Side-chain swaps in a minibinder for a Peribacteria four-helix bundle

The target was a four-helix bundle protein from Candidatus Peribacteria, or possibly one domain of it, and the binder was a 75-residue helical minibinder. All structures and binding effects described here were computed, and none was measured.

Target sequence: MHIRMHEKLIVWQESHKLCVWVYQLTGKFPDRERFGLITQMQRASFSVSANIAEGNRRRTTRDKIRFLNISAASLEEVHSGFFLAKDLQYISLEEFHKTDIFINRVSYLLMRFTIALKNV

Starting design: MSEETESFLTLLSDLRTIAKYAVDDDLLDGIADSADGIVDEASDYDDVDQELVEEAKEAVLEAIAKRRRKRRARR

Co-folded model of the target and the binder:
Amino acid sequence: MHIRMHEKLIVWQESHKLCVWVYQLTGKFPDRERFGLITQMQRASFSVSANIAEGNRRRTTRDKIRFLNISAASLEEVHSGFFLAKDLQYISLEEFHKTDIFINRVSYLLMRFTIALKNV
Amino acid sequence: MSEETESFLTLLSDLRTIAKYAVDDDLLDGIADSADGIVDEASDYDDVDQELVEEAKEAVLEAIAKRRRKRRARR
């Protein structure tokens, strides 16, 4: 019963939680954004977790890191769309602050996982 | 229940929640593919309850089906 959660599972879990948050948050955006900002943010946030999962299945460390870098880029896309959502007043300043903290946590975990892979 | 079982169940529970808000079928297809991938990853762990993980995946697929029906009814 001494099973330890792997670093890859932790960042994967947090990326899913971020994705839940983004999907729920975009649910309150106006319908005119359905094929615009809503779709773009849902796709980008899902891509964060999907690229972590893809990296987990790769054989070489170089390939694993390549997919983690793609995940990080998707996270920046989420962040950028989130600033736009704030400026368009689709979300409150409180919601923006909470999401910013969440994005920074996932970014930190991605960095830590990438460093851990390089030191294996 | 092992910590790894709980982790995989949480990943699948999050996908079930995500499906409720997905705005197009391509996103729902991606969620289904991710659920399959989670089950595949879980199969590599000796101390994971595979039956619970498979049941959680079925709940994701049901949520996807429900979301597709709801989106059709809205049209």

The starting design lay against the target mainly through its first two helices. In helix 1, Phe8, Leu11, Leu15, Ile18 and Tyr21 followed the target surface from Leu9 to Gln24. In helix 2, Leu27, Ile31, Ser34 and Ile38 ran past the target's Arg43, Phe46 and Trp12. The backbones of binder Tyr21 and loop residue Val23 hydrogen-bonded to target Gln42. This design served as the first lead, and each variant was built on and compared with the current lead.

1. The swaps p.Ser7Tyr, p.Ile18Val and p.Ile31Phe were predicted to weaken binding greatly. Binder Ile18 had rested on target Cys19, Val20 and Tyr23, Ile31 on Phe46, and Ser7 had grazed Gln13. The variant could not be placed reliably. Shrinking one side chain while enlarging two may have spoiled the fit, but no single swap could be blamed.

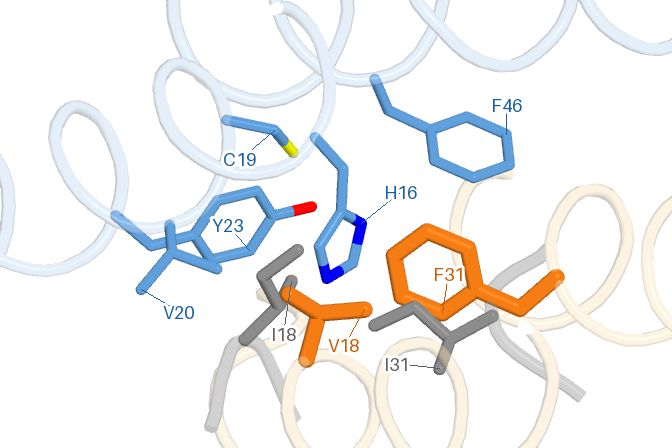
The swaps p.Ile18Val and p.Ile31Phe near target Cys19, Val20, Tyr23 and Phe46, with old side chains gray, new ones orange and target residues blue. The close-ups each come from a single predicted structure, whose polar contacts are dashed; the discussion ignores those that don't recur across predictions.

2. With p.Arg71Phe, predicted binding was essentially unchanged. Arg71, in binder helix 3, had sat near the equally positive target Arg34, which phenylalanine only brushed. The binder's Val23 backbone gained a hydrogen bond to Arg34, while its Thr17 left target Val20. Relieving the repulsion brought no net benefit, and the lead stayed.

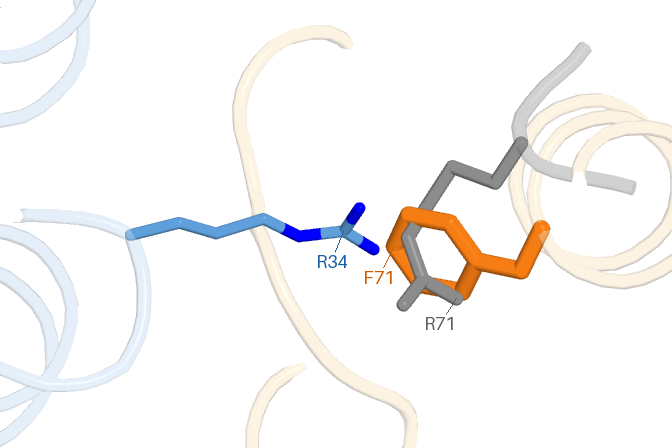
The swap p.Arg71Phe beside target Arg34.

3. The swap p.Ser34His was predicted to strengthen binding. Serine, in helix 2, had touched only target Phe46. Histidine packed against Trp12, Phe46 and Ser49 and formed hydrogen bonds with Trp12 and His16. Its flat ring with polar nitrogens apparently suited this aromatic yet partly polar site. This variant became the current lead.

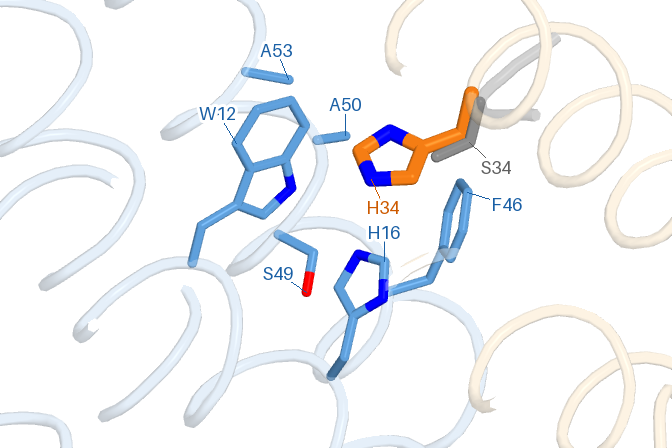
The swap p.Ser34His among target Trp12, His16, Phe46 and Ser49.

4. For p.Glu6Lys, p.His34Ala and p.Glu41Asp together, the predicted effect was negative. Alanine kept only the contact with target Phe46. Binder residue 41 exchanged target Lys8 and Trp12 for a salt bridge with Arg57, and residue 6 had no lasting contact in either form. Binder Phe8 and Thr17 also lost their packing. Removing the histidine ring was a likely cause, though it was not tested alone here.

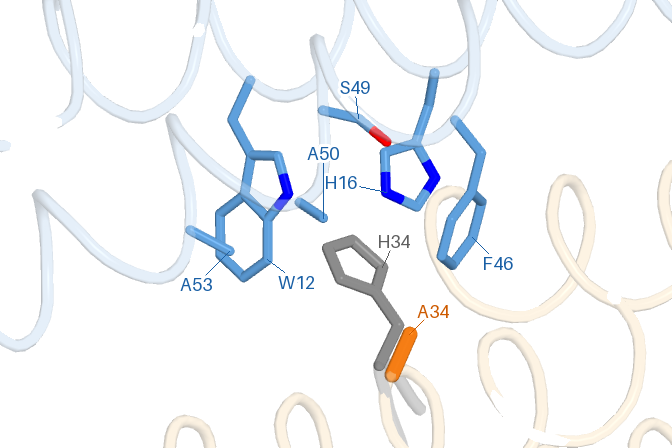
The swap p.His34Ala among target Trp12, His16, Phe46 and Ser49.

5. The swap p.Asp40Glu left the modelled interaction about as strong as before. Aspartate in helix 2 had no steady partner, whereas the longer glutamate reached target Arg57 and formed a salt bridge. Charge pairs at an interface edge compete with water, which may explain why this one added little. It was not kept.

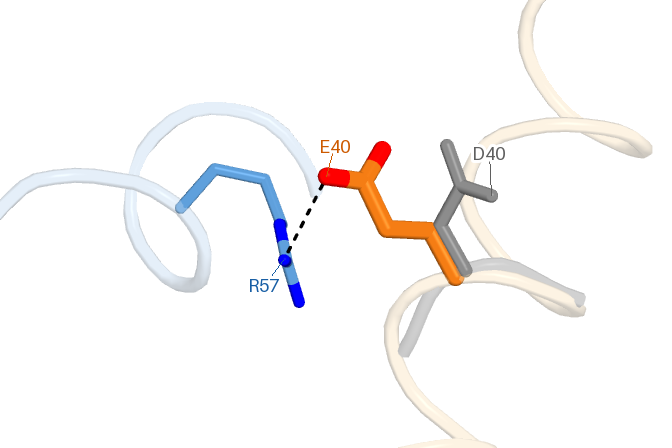
The swap p.Asp40Glu beside target Arg57.

6. Combining p.Ile18Leu, p.Leu27Ala and p.Ile38Val was expected to reduce affinity sharply. Binder Leu18 and Val38 retained their predecessors' partners. Ala27, however, lost leucine's packing on target Gln42 and Arg43 and merely skimmed Tyr23. The backbone hydrogen bonds from binder Tyr21 and Val23 to Gln42 also disappeared. Leucine's bulk may have supported that region, although the other swaps could have contributed.

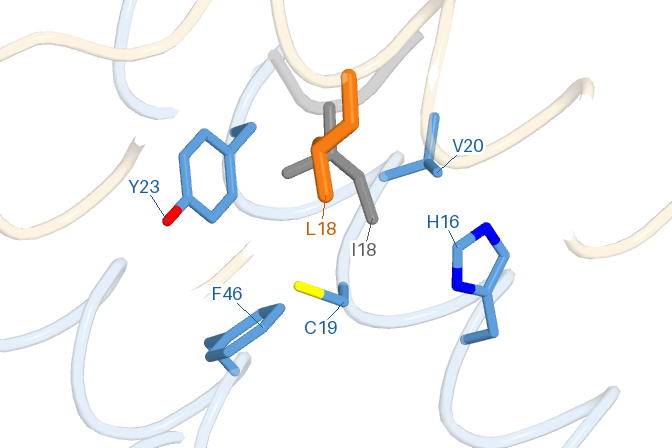
The swap p.Ile18Leu near target Cys19, Val20 and Tyr23.

7. With p.Leu11His alone, the modelled interaction got much weaker. Histidine still lay against target Trp12, Gln13 and His16, but this position's backbone hydrogen bond to His16 was gone. Binder Phe8 also lost target Leu9, and binder His34 lost Ser49. A rigid, polar ring seemed a poor replacement for leucine here, disturbing contacts on both helices.

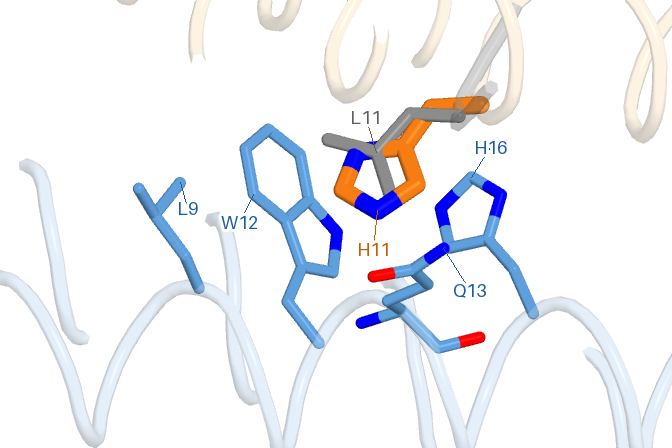
The swap p.Leu11His near target Trp12, Gln13 and His16.

8. The predicted effect of p.Arg74Pro was neutral. Arg74 had been another positive binder residue near target Arg34, and proline made no steady contact. Proline usually disrupts helices, but probably had little to disrupt so near the chain's end. The lead was unchanged.

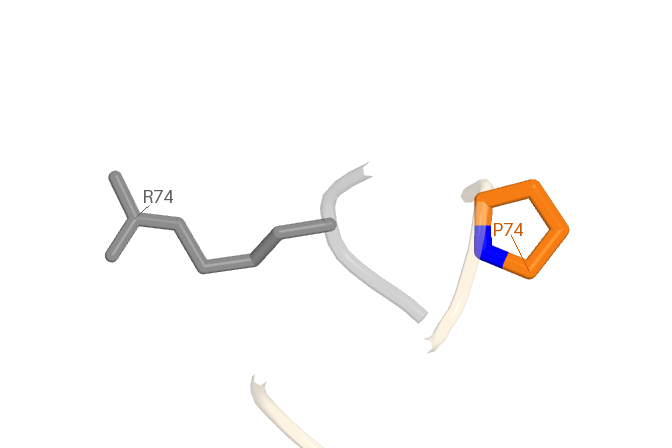
The swap p.Arg74Pro in superimposed designs, with no target residue close enough to be drawn.

9. Introducing p.Gly30Asp made little difference to predicted binding. Glycine in helix 2 had scarcely reached target Phe46, while aspartate packed against it. A carboxylate is a poor match for an aromatic face, so the extra contact may have been worth little. The swap was not retained.

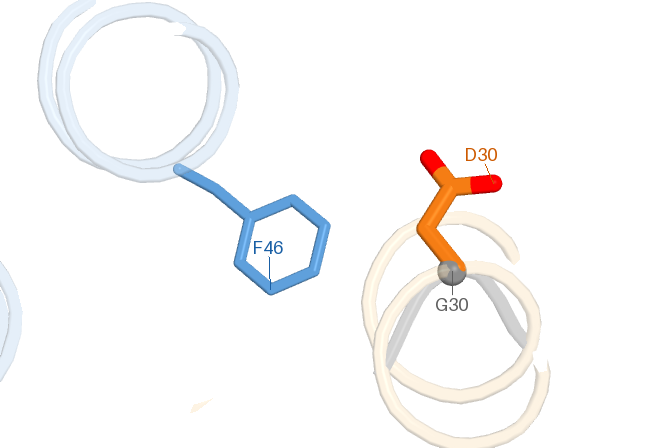
The swap p.Gly30Asp beside target Phe46.

10. After p.Phe8Tyr, expected affinity stayed about the same. Either ring packed on target Leu9, so the added hydroxyl appeared to be tolerated. Binder Glu4 and Ser7 picked up contacts with target Met5 and Leu9, respectively, but the variant did not displace the lead.

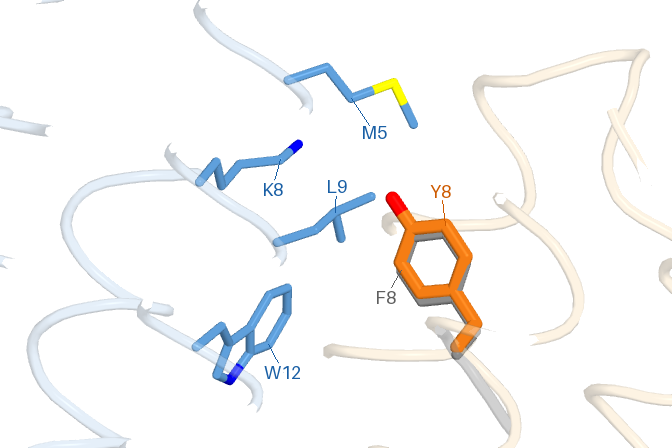
The swap p.Phe8Tyr near target Met5, Lys8, Leu9 and Trp12.

11. The set p.Phe8Ser, p.Asp24Glu and p.Tyr45Trp was predicted to destabilize the complex severely. In the lead, Phe8 covered target Leu9 and Asp24 paired with Arg43. The binder's loop residue Tyr45 packed on Met5 and Leu9 and hydrogen-bonded to Lys8. No dependable binding arrangement emerged for the variant. Removing one ring and enlarging another at the same patch may have been responsible.

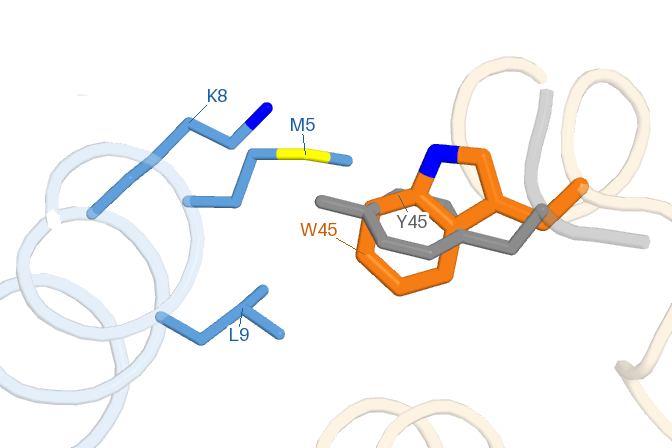
The swap p.Tyr45Trp in superimposed designs, near target Met5, Lys8 and Leu9.

12. With p.Leu11Glu, p.Tyr21Glu and p.Asp24Glu, the predicted effect was strongly negative. The binder moved to a different position. Its residue 11 left target Trp12, Gln13 and His16 for a salt bridge with Arg112, residue 21 left Tyr23 and Gln24 for Met5, and residue 24 left Arg43 to hydrogen-bond with Thr61. Putting charges in place of two packing residues plausibly made the original site unfavorable.

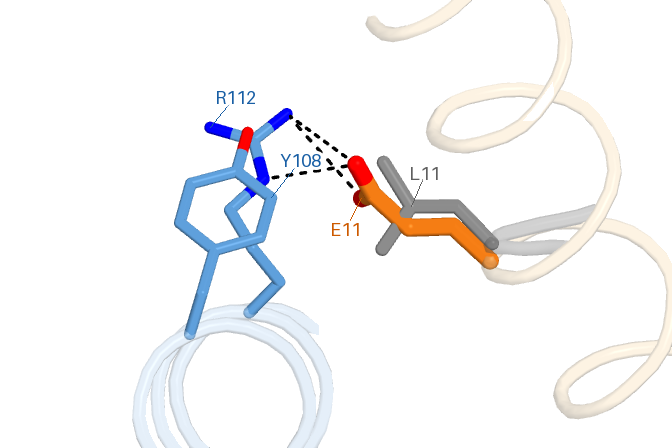
The swap p.Leu11Glu in superimposed designs, near target Tyr108 and Arg112.

13. Together, p.Thr10Asp, p.Asp14Ser and p.Glu58Gly left predicted binding roughly level. Binder residue 10 still only grazed target Gln13, and residue 58 in helix 3 remained without a partner. Ser14 kept target His16 but lost Val20, while binder Ile18 gained Phe46. These positions seemed forgiving, and the lead stayed.

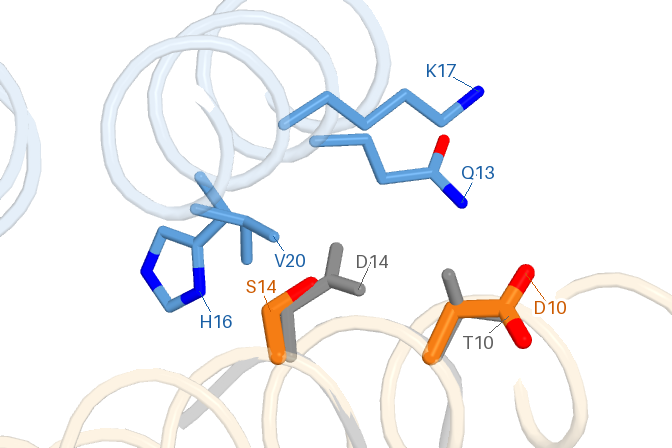
The swaps p.Asp14Ser and p.Thr10Asp near target Gln13, His16 and Val20.

14. The modelled interaction got far weaker with p.Tyr21Phe, p.Ile31Ser and p.Glu41Asp. Binder Tyr21 had packed on target Tyr23 and Gln24, Ile31 on Phe46, and Glu41 had paired with Lys8. The variant's position was too uncertain to read new contacts. Serine would offer Phe46 much less hydrophobic surface, but that explanation was not isolated.

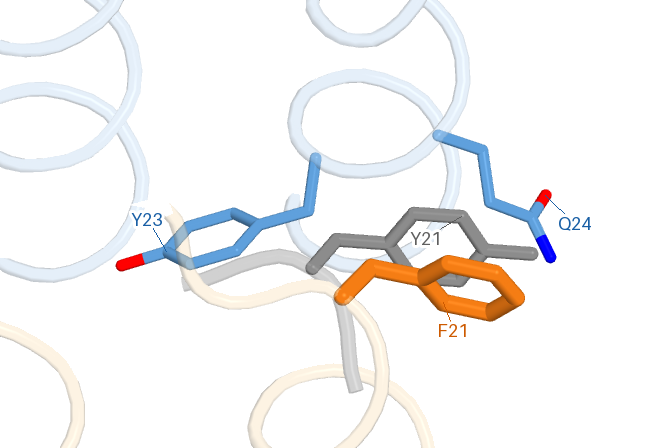
The swap p.Tyr21Phe in superimposed designs, near target Tyr23 and Gln24.

15. The swaps p.Asp14Leu, p.Leu15Met and p.Tyr21Arg, all in helix 1, were expected to reduce affinity greatly. Binder Asp14 and Leu15 had both touched target His16, and Tyr21 had lain against Tyr23. The prediction did not settle on a credible complex. Trading an aromatic ring for a flexible, charged chain was one possible cause.

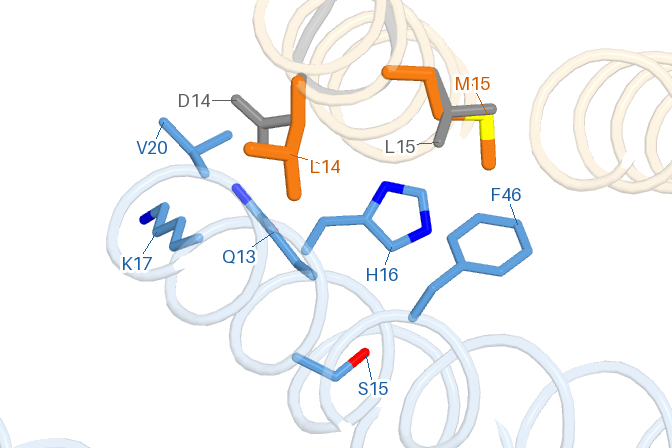
The swaps p.Asp14Leu and p.Leu15Met in superimposed designs, near target His16, Val20 and Phe46.

16. A variant carrying p.Leu15Met, p.Tyr21Gln and p.Val23Ile was predicted to weaken binding substantially. Binder Val23 had nestled among target Arg34, Ile38, Thr39 and Gln42, next to the patch held by Tyr21. No trustworthy placement was found. Isoleucine may have crowded the loop, or the changes at 15 and 21 may have loosened helix 1.

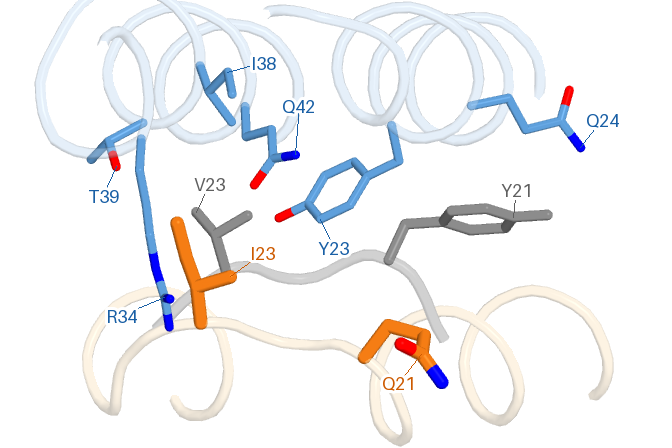
The swaps p.Val23Ile and p.Tyr21Gln near target Tyr23, Gln24, Ile38, Thr39 and Gln42.

17. The combination p.Phe8Tyr, p.Asp40Glu and p.Glu41Asp was predicted to stabilize the complex. Binder Tyr8 stayed on target Leu9, Glu40 lightly touched Arg57, and Asp41 preserved the Lys8 salt bridge and Trp12 packing. Binder Glu4 and Ser7 gained contacts with Met5 and Leu9, but Asp24 lost its bridge to Arg43 and Arg71 came near target Arg34. The first two swaps had been neutral singly and the third was never tried alone, so neither the contacts nor the comparisons identified a cause. This variant became the lead.

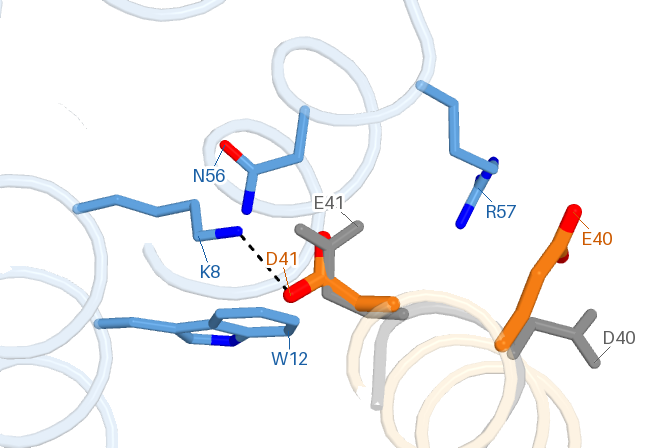
The swaps p.Glu41Asp and p.Asp40Glu near target Lys8, Trp12 and Arg57.

That last variant was the best overall, carrying p.Phe8Tyr, p.Ser34His, p.Asp40Glu and p.Glu41Asp. Its interface was modelled with confidence, and its predicted binding was far stronger than the starting design's.

Final design: MSEETESYLTLLSDLRTIAKYAVDDDLLDGIADHADGIVEDASDYDDVDQELVEEAKEAVLEAIAKRRRKRRARR

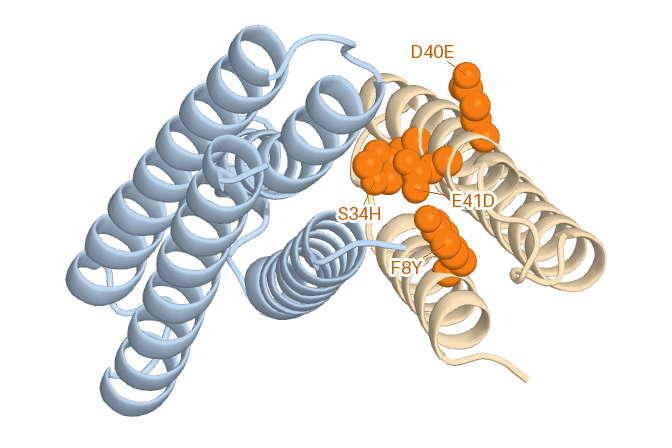
The whole final complex, with the target pale blue, the binder pale orange and side chains that differ from the start as orange spheres.

Against this target, the predictions favored a largely hydrophobic face with well-placed polar groups. The clearest single-swap evidence supported leucine at binder position 11, against target Trp12, Gln13 and His16, and histidine at 34, packing and hydrogen-bonding among Trp12, His16 and Phe46. Grouped swaps suggested keeping aliphatic Ile18, Leu27 and Ile31, aromatic Tyr21 and compact Val23, along with the backbone hydrogen bonds to target Gln42. Near target Lys8 and Leu9, the favored designs had an aromatic ring at 8, tyrosine at 45 and an acid at 41. The predictions argued against placing polar or charged residues at 11 and against shrinking or charging the main packing residues, while isolated charge adjustments at the edges offered little.